Researcher: The surface this nanobody covers on its target, a eukaryotic dynein light chain, is an acidic helix beside a short hydrophobic strand.

Target: MSKPVEHKVVIKSVDMADEMQTDCIDVITSAVEKFSVEKDMAASIKREFDKKYQPTWHCIVGKRFGSYVTHETRHFIYMYIDEYAVLLFKSG

Starting nanobody: QVQLQESGGGLVQPGGSLRLSCAASGSNLNIVGFGWYRQPPGKQREWVATISSSGSTRYADSVKGRFAISRDNAKNTVYLQMNDLKPEDTAVYYCNALANRELSWGQGTQVTVSS

Structure prediction before any mutation:
Amino acid sequence: MSKPVEHKVVIKSVDMADEMQTDCIDVITSAVEKFSVEKDMAASIKREFDKKYQPTWHCIVGKRFGSYVTHETRHFIYMYIDEYAVLLFKSG
Amino acid sequence: QVQLQESGGGLVQPGGSLRLSCAASGSNLNIVGFGWYRQPPGKQREWVATISSSGSTRYADSVKGRFAISRDNAKNTVYLQMNDLKPEDTAVYYCNALANRELSWGQGTQVTVSS
């Protein structure tokens, strides 16, 4: 299924270095372009970050959810991409 | 809001070079990073290159060694130097910028590599 050419991205909350933020945008954009199921997007994102930045990352992708988590300093982003909210953080 | 305008696209022969530019405008610009993406005819858009505020660069494997991304912070402009162009590089090229916690996209510029 074809995805929109332009993804709308808004970062709602972030504690993360600039280089890692740009990597988040690229990885998350690729995941939503590749997959249509939120679970598959989250798995792809988490696996990429575990590989690049060492375990243990956690990722939630959905359209409507509440969350309250504890994260490693400088390893947290909560953002929207199109209709999806994406929570990505390192803890553990 | 950040506005982005690409330029520099066109028709080029295989083996040729082009330099794309993307100028960012708006108030209170603190650009975390710029990126280039491309959409080949009939295919999904794909990531090409990214440059962060510190100047750190990353490239897709398909363009590594041939393309170079750079930025001029004083002009809020990102560049993509494309060398040794191949027919497979034919696409609409889009820039984006992460600034003010939002991602902004340009309108795109057509690059066509054909003999």

Modeller: All structures and outcomes here are computed, not measured. Numbering runs sequentially along each chain, without an antibody scheme, and residues are the binder's unless I assign them to the target.

Researcher: In the first round, does R58H with R101N reduce affinity?

Modeller: Yes, predicted affinity falls, so the start remains the parent sequence. In CDR2, H58 trades arginine's salt bridges to target D23 and D26 for packing and a hydrogen bond with target E19. In CDR3, N101 still pairs with target I11 but loses a hydrogen bond to target K12. Either loss could matter.

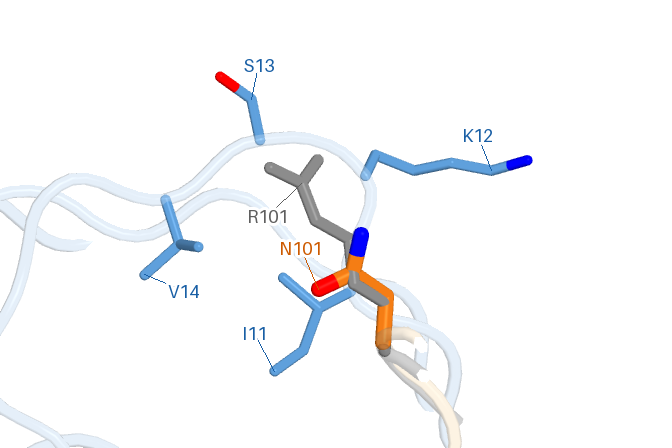
R101N near target I11 and K12, with the old side chain gray, the new orange and target residues blue. The close-ups each come from a single predicted structure, whose polar contacts are dashed; the text counts only contacts that most of the models share.

Researcher: Before I order S52K, S53M and S56Y together, do they hurt binding?

Modeller: Yes, predicted binding suffers badly. These CDR2 serines contact target D18 and E19, and the variant has no reliable placement. Three bulky replacements may crowd the helix.

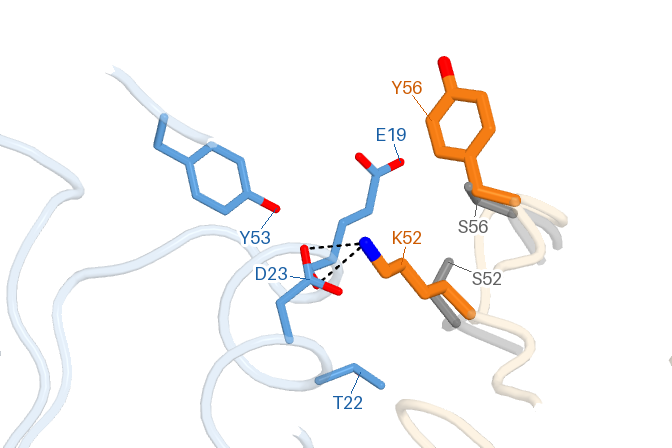
S52K and S56Y near target E19, T22 and D23.

Researcher: Is G33W with T50I and R101N a gain or a loss?

Modeller: A predicted gain, and it becomes the parent sequence. In CDR1, where glycine only grazes target T22, W33 rests against target D18, T22 and I25 and hydrogen-bonds to target Q21. In CDR2, I50 exchanges a hydrogen bond to target D26 for broader helix packing. N101 keeps only its backbone bond, and the binder shifts. Added packing plausibly helps, though no mutation is isolated.

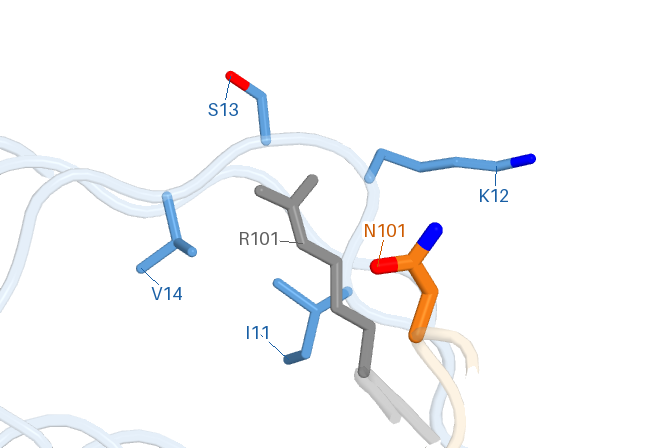
R101N beside target I11 through V14.

Researcher: Is W33A with I50T better, worse or the same?

Modeller: Worse, by prediction. A33 only brushes target T22, and T50 lacks isoleucine's contacts with target D18 and E19. The binder shifts and finds other contacts, apparently without compensating.

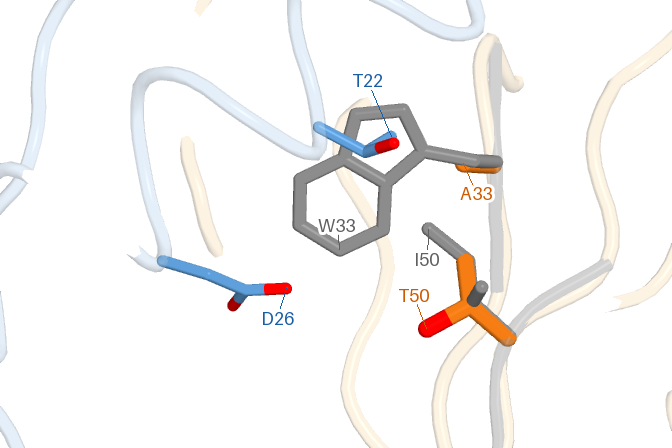
W33A and I50T near target T22 and D26, with the old binder overlaid on the new pose.

Researcher: Is V32S with R58H an upgrade or a downgrade?

Modeller: A predicted upgrade, and both carry forward. CDR1 position 32 hardly meets target D18 either way. H58 keeps arginine's packing against target E19 without its salt bridge there. These contacts don't explain the gain.

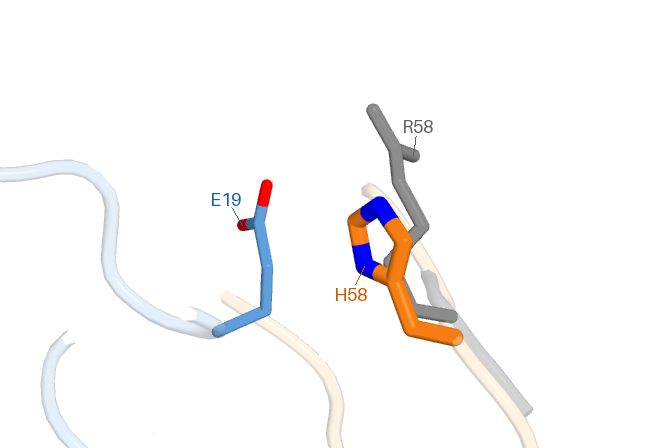
R58H beside target E19.

Researcher: Does combining S32Y, H58G and L98I sacrifice binding strength?

Modeller: Yes, predicted strength drops sharply. Y32 finds no stable partner, G58 gives up packing against target E19, and I98 in CDR3 only skims target I11, where leucine sits firmly. The lost packing is a likely cause.

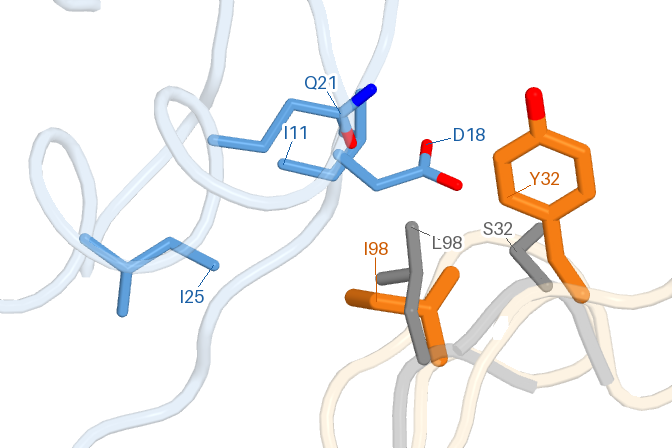
L98I and S32Y near target I11, D18, Q21 and I25.

Researcher: Do L98G, E102M and L103I together reduce affinity?

Modeller: Yes, expected affinity falls steeply. In the parent sequence, these CDR3 residues lie against target I11, V10 and V9 respectively. Changing them all may loosen the hold on the strand, but the variant's pose is too uncertain to tell.

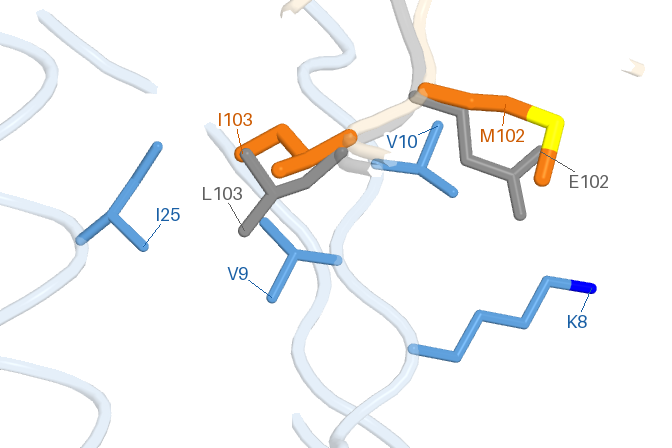
L103I and E102M overlaid on the earlier pose, near target K8, V9 and V10.

Researcher: Would L103Y alone hurt binding?

Modeller: Yes, severely in the prediction. Tyrosine keeps leucine's backbone bond and packing with target V9 and also reaches target I25. However, S52 loses its packing against target D18, and E102 against target V10, so the ring may unsettle the fit.

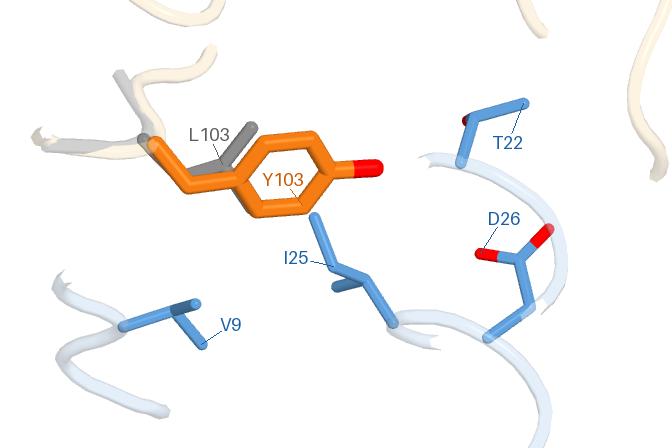
L103Y among target V9, T22, I25 and D26.

Researcher: Is I50V with S52P and L103V a gain or a loss?

Modeller: A large predicted loss. Positions 50 and 52 both stop packing against target D18, although V103 still holds target V9. Framework Y37 also loses its hydrogen bond to target D26. Poorer helix coverage may contribute.

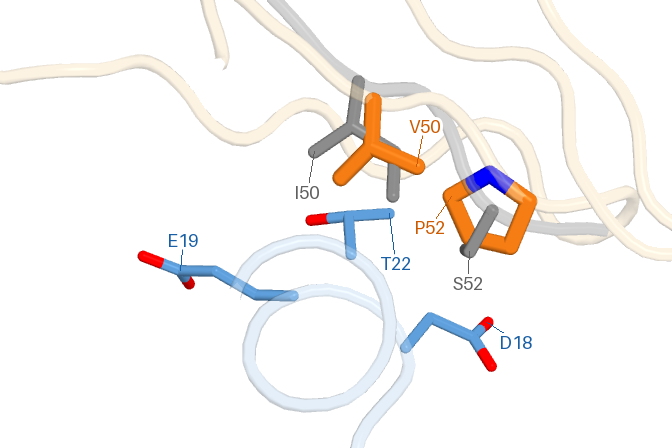
I50V and S52P near target D18, E19 and T22.

Researcher: How does W33T with I50T compare with the parent sequence?

Modeller: It is predicted to be far worse. T33 scarcely reaches the helix, and T50 rests only against target T22. Threonines seem too small to cover this surface.

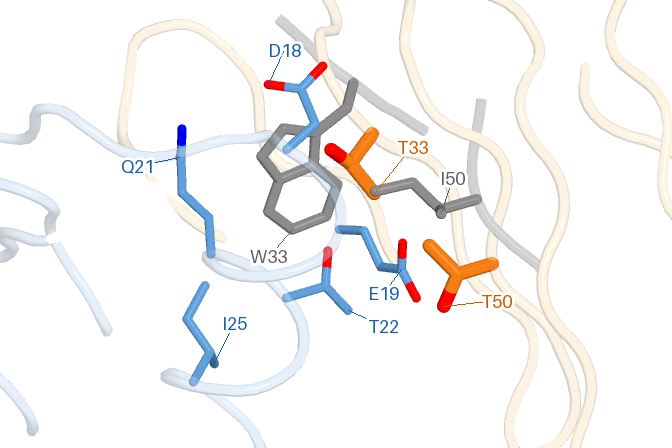
W33T and I50T facing target D18, E19, Q21, T22 and I25.

Researcher: Is S32T with S52G an upgrade or a downgrade?

Modeller: Neither; predicted binding is about the same, and the parent sequence stays. Position 32 remains marginal, while G52 loses serine's packing against target D18, apparently at little cost.

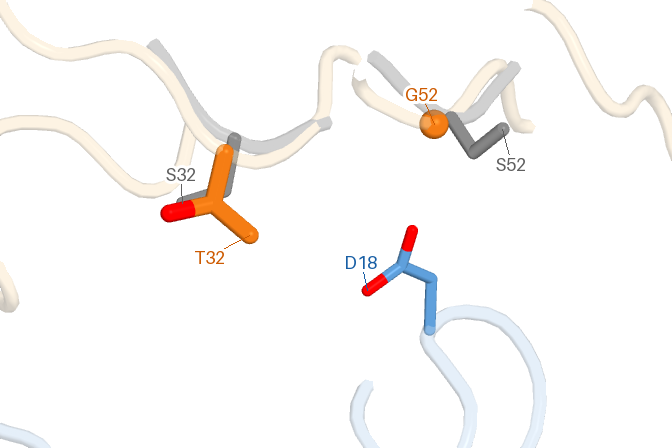
S52G and S32T near target D18.

Researcher: Does S54D sacrifice binding strength?

Modeller: No, predicted strength improves, and D54 joins the parent sequence. Neither residue at this CDR2 position touches the target steadily, but S52 gains a hydrogen bond to target D18. The benefit may be indirect, through the loop's shape.

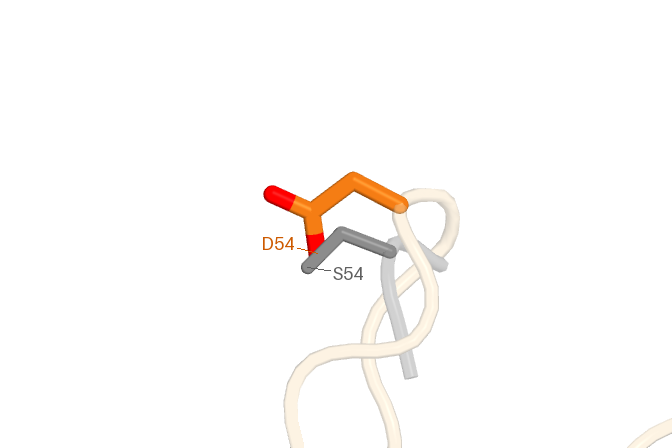
S54D, with no target residue close enough to draw.

Researcher: On this parent sequence, does L103Y reduce affinity?

Modeller: Yes, computed affinity again drops greatly. Tyrosine keeps target V9 and adds target I25, but E102 loses its packing against target V10, and I50 against target T22. Again the added contact seems to cost others.

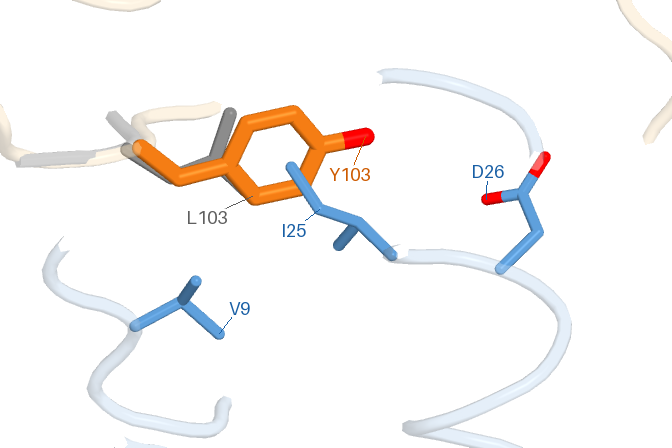
L103Y near target V9, I25 and D26.

Researcher: Before I order W33G, I50T and H58R together, do they hurt binding?

Modeller: Yes, predicted binding suffers heavily, and no dependable pose emerges. Restoring these starting residues removes the tryptophan and isoleucine that cover the helix, which probably contributes.

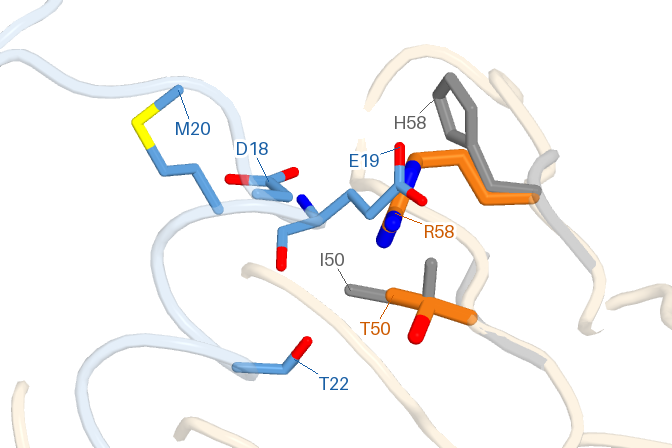
I50T and H58R overlaid on the earlier pose, near target D18, E19 and T22.

Researcher: Is S32E with N101F and L103K a gain or a loss?

Modeller: A large predicted loss, with no trustworthy placement. E32 might repel target D18, and K103 would bring charge to leucine's hydrophobic contact with target V9. Whether F101 keeps the backbone bond to target I11 is unknown.

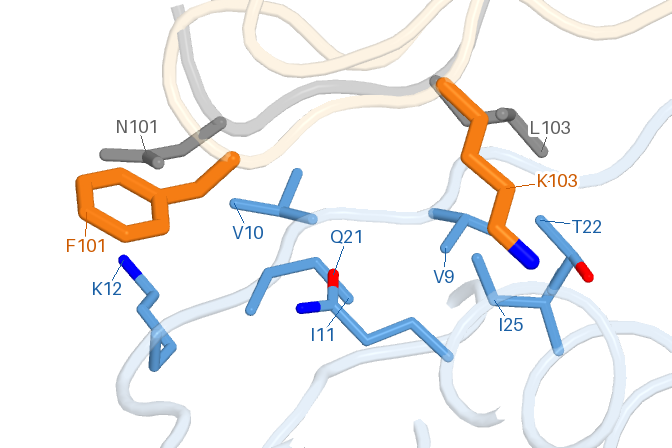
L103K and N101F overlaid on the earlier pose, near target V9, I11 and I25.

Researcher: Is L98K better, worse or the same?

Modeller: Worse, as modelled. Lysine still lies against target I11 and adds a hydrogen bond to target Q21, which may not repay the cost of partly burying a charge.

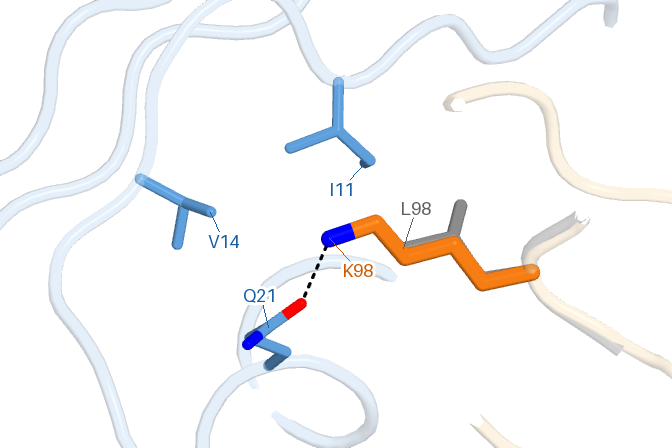
L98K near target I11, V14 and Q21.

Researcher: Is I50K an upgrade or a downgrade?

Modeller: A steep predicted downgrade. Lysine keeps target E19 and T22 but loses packing against target D18, whose hydrogen bonding passes from S52 to S53. Despite the nearby acids, this spot seems to need isoleucine's nonpolar bulk.

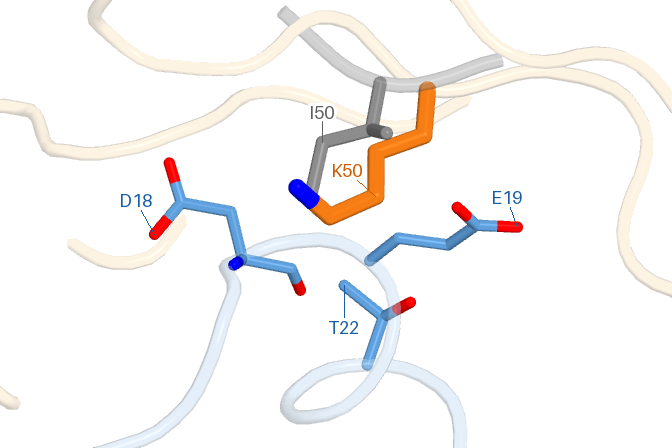
I50K beside target D18, E19 and T22.

Researcher: Which design is best overall?

Modeller: The one carrying V32S, G33W, T50I, S54D, R58H and R101N. It has a confidently modelled interface and is predicted to bind far better than the start.

Its sequence: QVQLQESGGGLVQPGGSLRLSCAASGSNLNISWFGWYRQPPGKQREWVAIISSDGSTHYADSVKGRFAISRDNAKNTVYLQMNDLKPEDTAVYYCNALANNELSWGQGTQVTVSS

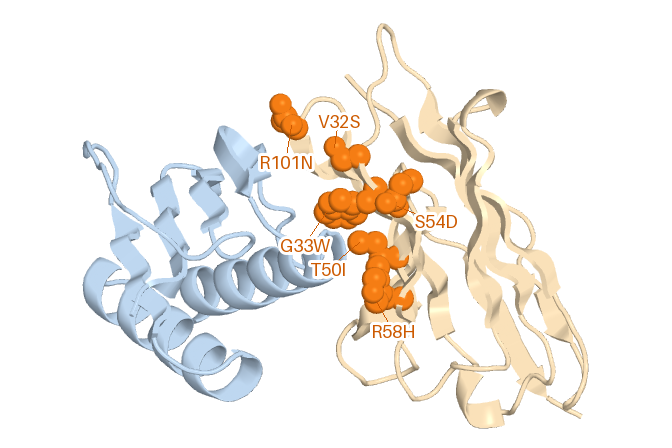
The final complex, target pale blue and binder pale orange, with side chains that differ from the start as orange spheres.

Researcher: What does this target want from a binder?

Modeller: On the helix, the predictions favor broad packing over added positive charge: a large aromatic at 33 and isoleucine at 50, together covering target D18, E19, T22 and I25. Around them, S52 and Y37 hydrogen-bond to target D18 and D26 respectively, while W47 and H58 lean on target E19.

Along the strand, they favor backbone pairing from N101 and L103 to target I11 and V9, with leucines at 98 and 103 supplying hydrophobic contact. E102 lies against target V10, and W105 against target E6 in the adjoining loop.

They disfavor lysine at 50 or 98, tyrosine at 103, shrinking 33 and 50 together, and enlarging 52, 53 and 56 together. Aspartate at 54 is favored even without a steady target contact.